The surface covered by this antibody Fv lay on a DUF4902 domain-containing protein from Betaproteobacteria. It was mostly loop, with a few helix and strand residues, and it mixed charged side chains with leucines, prolines and aromatic rings.

Target sequence: MLHLELKENIEATFGAAHDVSVTLCRDAIEVSLPNGVALLVRIAERDEYAMHWRWGEAEMSIDTAPLHRGLGTYPNHLHTPDGRVLADPITEIGAQPWQNVRTLIERLLTQPLLGYESRFVYGTLEASQPQTSACANA

Starting Fv: VH: EVQLVQSGAEVKKPGSSVKVSCKASGGSLKYSIVSWVRQAPGQGLEWMGGIVLILGKANYAQKFQGRVTITADESTSTAYMELSSLRSEDTAVYYCARTDPNTLGLDIWGQGTLVTVSS VL: NFMLTQPHSVSESPGKTVTISCTRSSGDIEEIAVYWYQQRPGSAPTTVIYRDTERPSGVPDRFSGSIDSSSNSASLTISGLKTEDEADYYCQSFDVITNGLVFGGGTKLTVL

The two are predicted to dock like this:
């Protein structure tokens, strides 16, 4: 239900006009952006979610696992391509799921790594073809 | 090759407004951020704000919030910057620059537009 | 919010090497990409380094960029200086929170 609603909202907002496509999975959605970002979104509750994306060989994620009490955005946090755990600059705990997902997609359309493209990411990054669907592997 | 072509120089009186255009030719700005950067005589580069053309979403440096409006027309690949309530210290060269979709830096700069606010 | 601090001016003789620093006031320099621009008098800036260390096509390999975590700074190094390198140089990074650009104050390079 929720992930179907997210899929419909993404298609209505970004669809063919922005070359964004969405695949509905059992408990997730996979979003393909025209710059080669492959985004996987799993939302259980407004305070329990994970958003993972890949651009080339670089991976990033935002999740709400309560493991990082020292962060100003606890429990939600960002995983960088070089393995750091930082405050979440994008999502707001308890916000409408669509608000958080829309904000992330809008930033990823122009900044696939949110500005974390330093020499500590895994090599030179390039736009690529969409990867194999994570939904097919689930 | 993509080029950014800006509108011509302007002479303005204090208290008026100026609107500078920035048109892309030879390519698309669809997924680029277009930034506006000014440079007063003998001074450094100062970011004023930027816009994502396809989304029509702008953000502004705090210093210019309330005086600057950045807009875009995706269909013509043109961005606009309007600065209101002009003062003599707004005399500067105003540049537009786009984010390179591959390097994510400002790879293409317009030629600059001199705005002179004369007392 | 953070600032990027550059020396106001540097000078060196042709054929020598110069390094221009760019120090970040808060937050870690290595976490966010740093870019370098060259501006000759009367001209728009052009990119000489992107993403800390990479050169655009057409930029000579005597231009190099680096990051020093211990001093929280980026550097632009120009070896084999030529008189045509005389220009202003700016570093630039991003403020991820505001989604805005931050420029350094600029450095005037004089080639004696």

All structures and changes in binding described here came from computation, not experiment. Numbering is sequential along each chain and follows no antibody scheme. Residues marked heavy-chain or light-chain belong to the binder, and all others to the target. Each step was made on the best design so far, called the reference. The first reference was the starting Fv, which could not be placed reliably on the target.

## Step 1: light-chain I97E/N99S

Light-chain I97E/N99S left the predicted hold on the target looser than that of the reference. These replacements put a charge at a hydrophobic position in CDR-L3 and shortened a nearby polar side chain. Neither design had a dependable pose, so contacts could not explain the decline, and the pair was dropped.

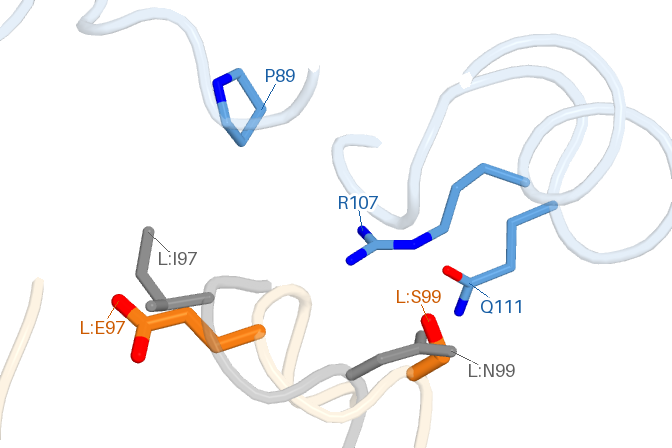
Light-chain I97E/N99S with target Pro89, Arg107 and Gln111, showing old side chains in gray, new ones in orange and target residues in blue. In every panel, a dashed line is a polar contact in that particular model; some don't hold up in repeat predictions, and the text doesn't count them.

## Step 2: light-chain D52S/V96L

The light-chain D52S/V96L variant, modelled with the target, seemed a weaker binder. It removed a charge from CDR-L2 and enlarged a hydrophobic residue in CDR-L3. Placement remained too uncertain to suggest a cause, and the starting Fv stayed the reference.

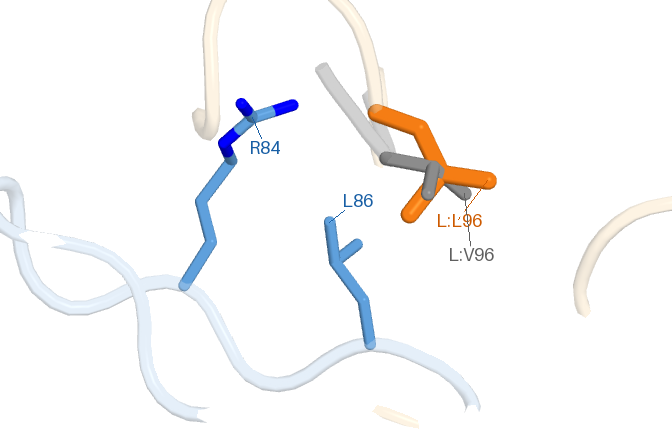
Light-chain V96L with target Arg84 and Leu86, the earlier binder overlaid on the variant's pose.

## Step 3: heavy-chain Y31S

Heavy-chain Y31S probably impaired binding, according to the prediction. Serine kept a hydroxyl in CDR-H1 but gave up the ring and its reach. With neither design settled on the target, no particular contact could be blamed. The tyrosine was retained.

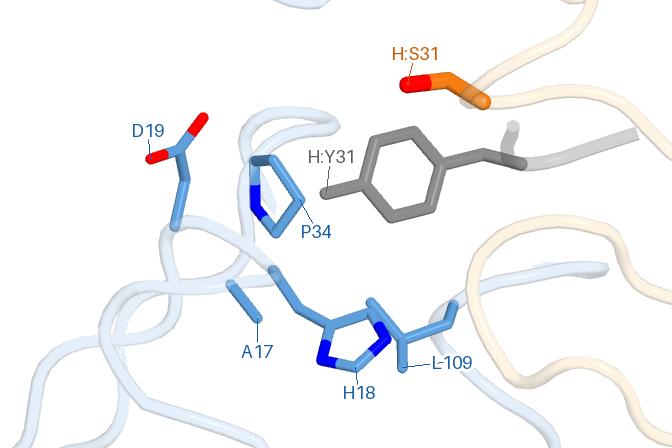
Heavy-chain Y31S with target His18, Asp19 and Pro34.

## Step 4: light-chain I32N

When light-chain I32N was introduced, predicted binding improved. The Fv now took up a credible pose, in which the new CDR-L1 asparagine made a hydrogen bond to the backbone of Gly115. An isoleucine side chain cannot pair with exposed backbone in this way, so the amide plausibly helped to locate the binder. This variant became the reference.

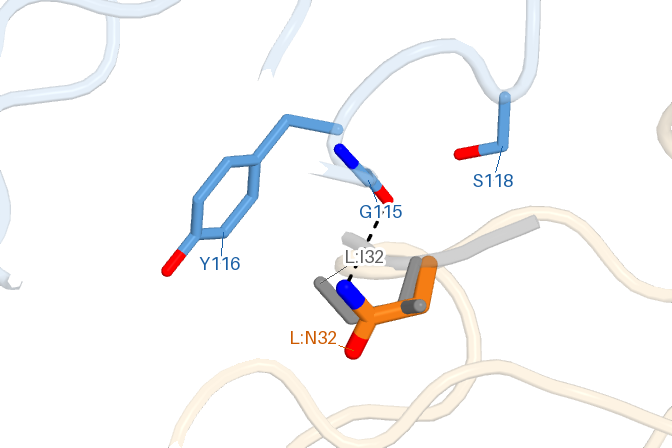
Light-chain I32N with target Gly115, Tyr116 and Ser118.

## Step 5: heavy-chain P101V

With heavy-chain P101V in place, the binder was predicted to fall far short of the reference. The CDR-H3 proline had only grazed Trp55, yet with valine the pose became uncertain. So slight a contact hardly explained the loss; perhaps valine, which branches close to the backbone, did not suit the shape of the loop. The replacement was discarded.

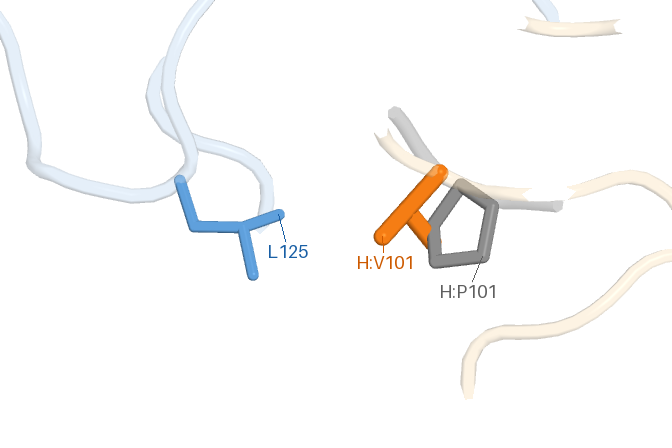
Heavy-chain P101V with target Leu125.

## Step 6: light-chain E31A

Light-chain E31A severely undermined the modelled interaction. The CDR-L1 glutamate had rested against Tyr116, whereas the alanine variant had no reliable placement. Alanine lacks both the length and the charge of glutamate, and either could have mattered. The glutamate stayed.

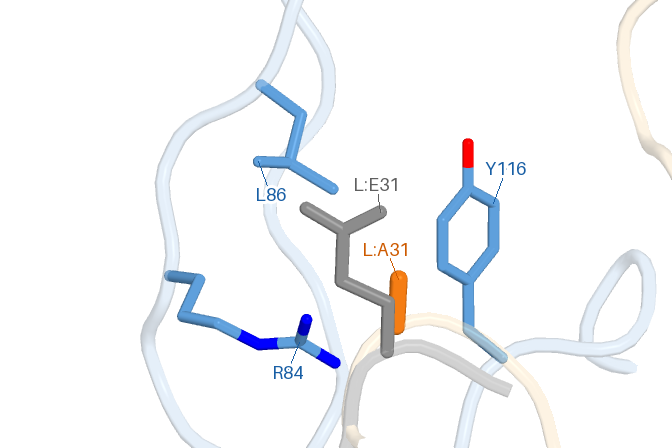
Light-chain E31A with target Arg84, Leu86 and Tyr116.

## Step 7: heavy-chain Y31F/L104Y

Heavy-chain Y31F/L104Y made the predicted grip much looser. In the reference, heavy-chain Tyr31 lay against Pro34 and formed hydrogen bonds with Asp19 and the backbone of His18, while heavy-chain Leu104 in CDR-H3 packed against Pro112 and Glu117. The variant lost its defined pose and was set aside. Either the missing hydroxyl at the first position or the bulky ring at the second could have been responsible.

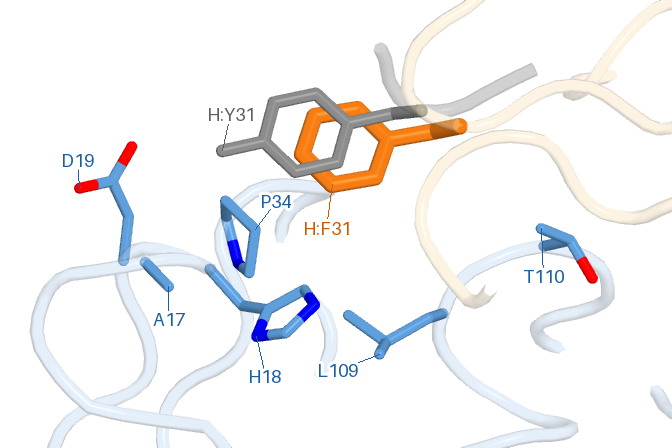
Heavy-chain Y31F with target His18, Asp19, Pro34 and Leu109.

## Step 8: light-chain F94Y/I97F

Modelled in the complex, the light-chain F94Y/I97F variant appeared to be a stronger binder. Light-chain Phe94 had simply leaned on Gln111 and Gly115; tyrosine formed hydrogen bonds with Arg107 and Gln111 and packed against Gln111 and Leu114. Light-chain Ile97 had found no consistent partner, whereas phenylalanine lay across Ala87, Asp88 and Pro89.

Both CDR-L3 changes made chemical sense, since a hydroxyl suits polar neighbours and an aromatic face sits well on proline. Their contributions were not separated, and both passed into the new reference.

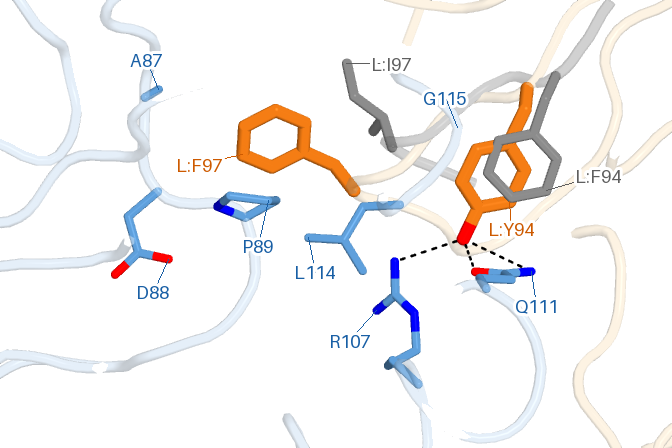
Light-chain F94Y/I97F with target Ala87, Asp88, Pro89, Arg107 and Gln111.

## Step 9: light-chain E31D/Y94F

Light-chain E31D/Y94F probably made little difference to predicted binding. Light-chain Glu31 had by now come to rest on Leu86; aspartate instead formed a salt bridge with Arg84 and touched Tyr116. The restored light-chain Phe94 still packed against Gln111 but lost the tyrosine's hydrogen bonds. Elsewhere, light-chain Asn99 gained a hydrogen bond to Arg107, and light-chain Asp52 lost one to Ser118. Gains and losses may have cancelled, or neither replacement mattered much. The reference was unchanged.

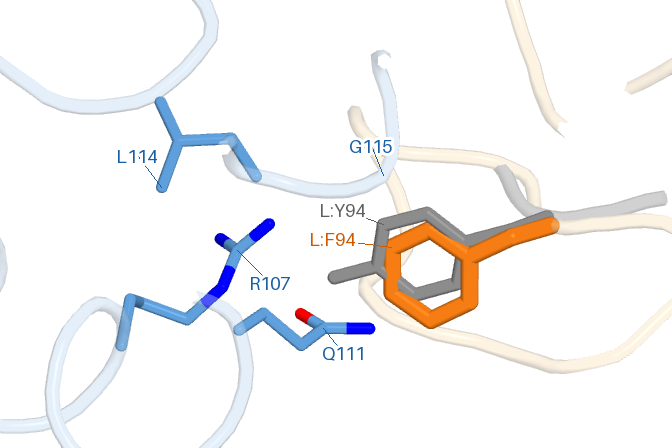
Light-chain Y94F with target Arg107, Gln111, Leu114 and Gly115.

## Step 10: heavy-chain P101L/L104Q

When heavy-chain P101L/L104Q went into the reference, computed binding improved. Where the proline had only brushed Trp55, Thr110 and Pro112, leucine packed against them. Heavy-chain Gln104 kept its predecessor's contact with Gln111 but not that with Glu117. Between the two replacements, heavy-chain Asn102 gained a main-chain hydrogen bond with the Thr110 backbone and settled against Gln111 and Pro112, although the bond from light-chain Asp52 to Ser118 was lost.

Given the earlier valine result, hydrophobicity alone was an unlikely explanation. Leucine reaches farther and branches farther from the backbone, which may have let CDR-H3 seat more closely, though the glutamine could also have contributed. Both were carried forward.

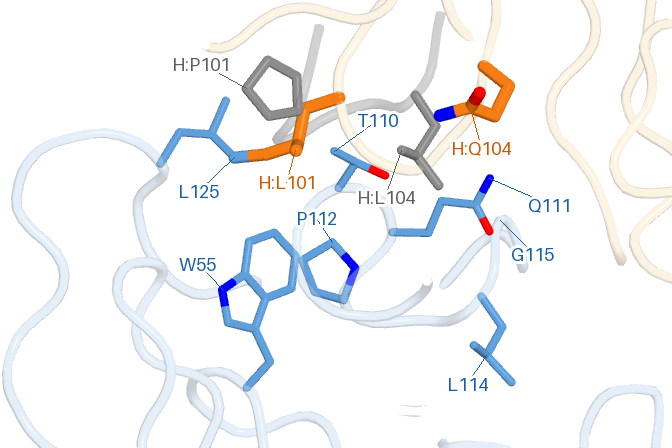
Heavy-chain P101L/L104Q with target Trp55, Thr110, Gln111 and Pro112.

## Step 11: heavy-chain L55R/Q104L

Carrying heavy-chain L55R/Q104L, the binder did far worse than the reference in the prediction. Heavy-chain Leu55 in CDR-H2 had nestled against His18, Glu106 and Leu109, and heavy-chain Gln104 against Gln111. The variant could not be placed with confidence and was dropped. Earlier designs had tolerated heavy-chain Leu104, so suspicion fell on the long, charged arginine in a partly hydrophobic patch, although it was not tested alone.

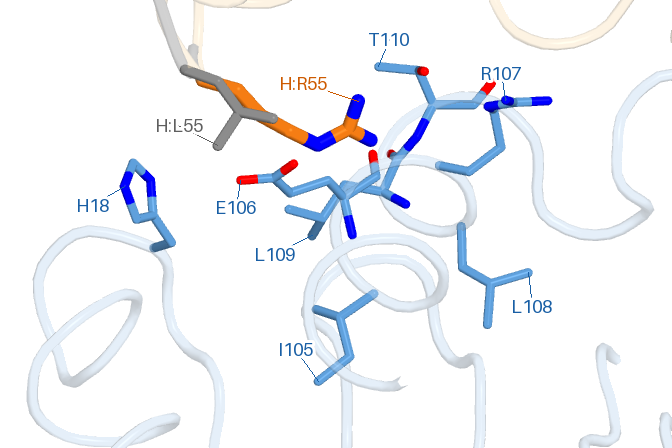
Heavy-chain L55R, overlaid on the earlier design's pose, with target His18, Glu106 and Leu109.

## Step 12: heavy-chain L101R, light-chain N32W

Heavy-chain L101R together with light-chain N32W greatly weakened the predicted interaction. The arginine abandoned the leucine's site on Trp55, Thr110 and Pro112 and merely skimmed Asn35. The tryptophan exchanged the asparagine's hydrogen bond to Gly115 for packing against Gly115 and Tyr116 and a backbone hydrogen bond to Arg119.

The Fv shifted, separating heavy-chain Asn102 from Thr110 and heavy-chain Leu55 from Leu109. New contacts, including a salt bridge from light-chain Glu30 to Arg84, apparently did not compensate. Neither replacement was kept.

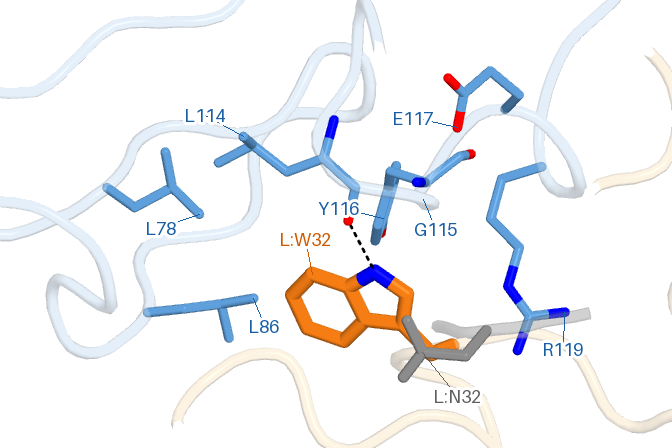
Light-chain N32W with target Gly115, Tyr116 and Arg119.

## Step 13: heavy-chain N102D, light-chain D28S

Heavy-chain N102D with light-chain D28S left the computed hold far looser. Heavy-chain Asn102 had paired its backbone with those of Thr110 and Gly115 and made further hydrogen bonds to the backbone from Leu113 to Tyr116. Aspartate had only a glancing contact with Trp55. It resembles asparagine in shape, but its charged side chain cannot donate hydrogen bonds, which plausibly made it a poor partner for backbone carbonyls.

In CDR-L1, the serine lost the salt bridge that light-chain Asp28 had made with Arg84, and light-chain Glu31 lost its own bridge to that residue. Either replacement could have done harm, and the reference stood.

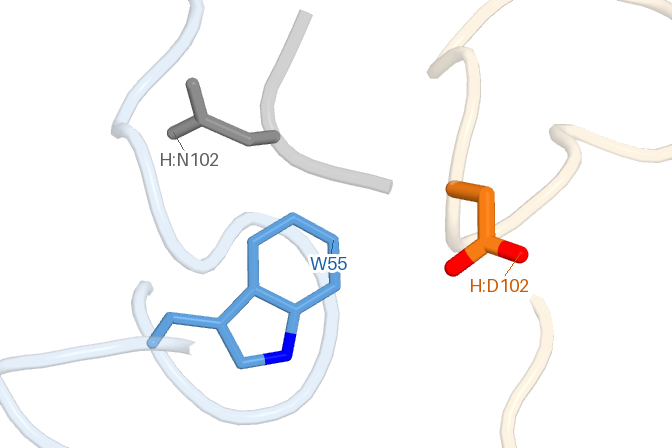
Heavy-chain N102D with target Trp55, the earlier binder overlaid on the variant's pose.

## Step 14: light-chain E31G/F97L

Light-chain E31G/F97L was predicted to impair binding severely. Light-chain Glu31 had bridged to Arg84, packed against Tyr116 and paired its backbone with that of Glu117; glycine made only faint contacts. Leucine scarcely reached Pro89, where light-chain Phe97 had covered Ala87 through Pro89. CDR-H3 also lost contacts, including that of heavy-chain Leu101 with Trp55, suggesting that the light chain helped to position the heavy chain. The pair was discarded.

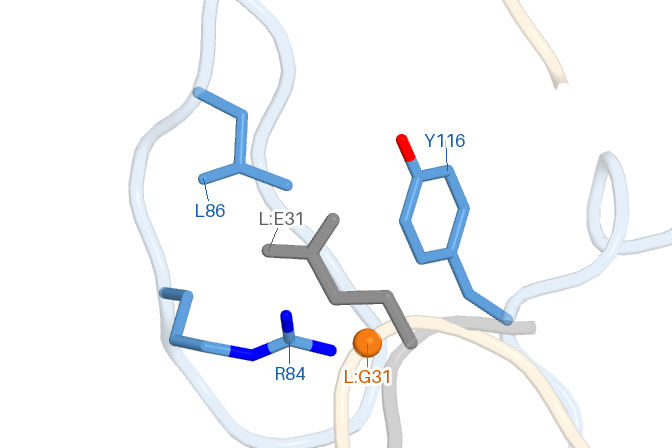
Light-chain E31G with target Arg84, Leu86 and Tyr116.

## Step 15: heavy-chain N102T

When heavy-chain N102T was introduced, predicted binding fell sharply. The asparagine's network from Thr110 to Tyr116 disappeared, leaving threonine in marginal contact with Tyr122, and light-chain Glu31 lost its bonds to Arg84 and Glu117. This single replacement isolated the importance of heavy-chain Asn102, which was retained. Threonine, like aspartate, lacks the side-chain amide that this stretch of backbone seemed to require.

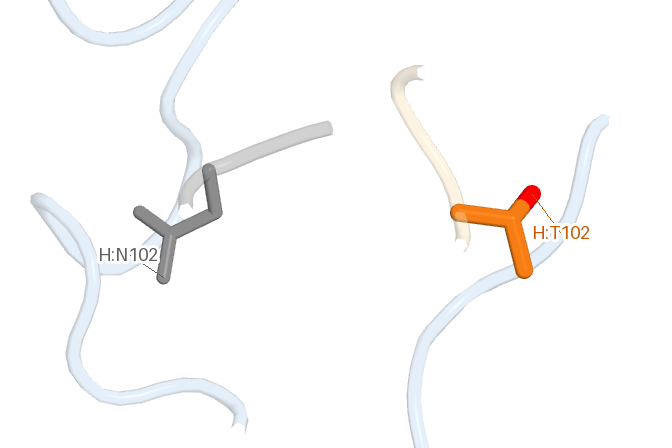
Heavy-chain N102T, with the earlier binder overlaid on the variant's pose and no target residue near enough to draw.

## The resulting design

The best design was that of step 10, combining heavy-chain P101L/L104Q with light-chain I32N/F94Y/I97F. It was predicted to bind far better than the starting Fv, although confidence in its interface was only moderate.

Final Fv: VH: EVQLVQSGAEVKKPGSSVKVSCKASGGSLKYSIVSWVRQAPGQGLEWMGGIVLILGKANYAQKFQGRVTITADESTSTAYMELSSLRSEDTAVYYCARTDLNTQGLDIWGQGTLVTVSS VL: NFMLTQPHSVSESPGKTVTISCTRSSGDIEENAVYWYQQRPGSAPTTVIYRDTERPSGVPDRFSGSIDSSSNSASLTISGLKTEDEADYYCQSYDVFTNGLVFGGGTKLTVL

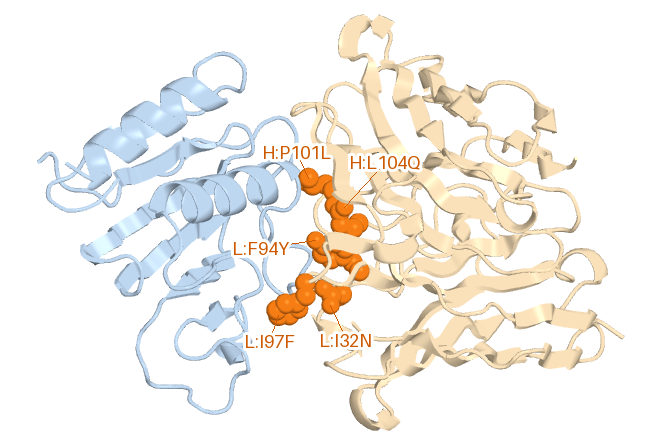
The whole final complex, with the target in pale blue, the binder in pale orange and side chains that differ from the start as orange spheres.

Above all, the predictions favored a binder that paired with the target backbone from Thr110 to Glu117, using the small neutral amides of heavy-chain Asn102 and light-chain Asn32. Around this core they favored leucine at heavy-chain 101 against Trp55 and Pro112, leucine at heavy-chain 55 against His18 and Leu109, and an aromatic ring at light-chain 97 over Pro89. Acidic side chains at light-chain 28 and 31 suited Arg84. Tyrosine at light-chain 94 suited Arg107 and Gln111, though phenylalanine was tolerated alongside light-chain Asp31. Several of these preferences rested on paired replacements and were correspondingly less certain.

The predictions went against variants that replaced heavy-chain Asn102 or Tyr31, cut light-chain Glu31 back to alanine or glycine, or put valine at heavy-chain 101. They also disfavored the combinations that brought arginine into either leucine site, or a large ring into light-chain 32 or heavy-chain 104.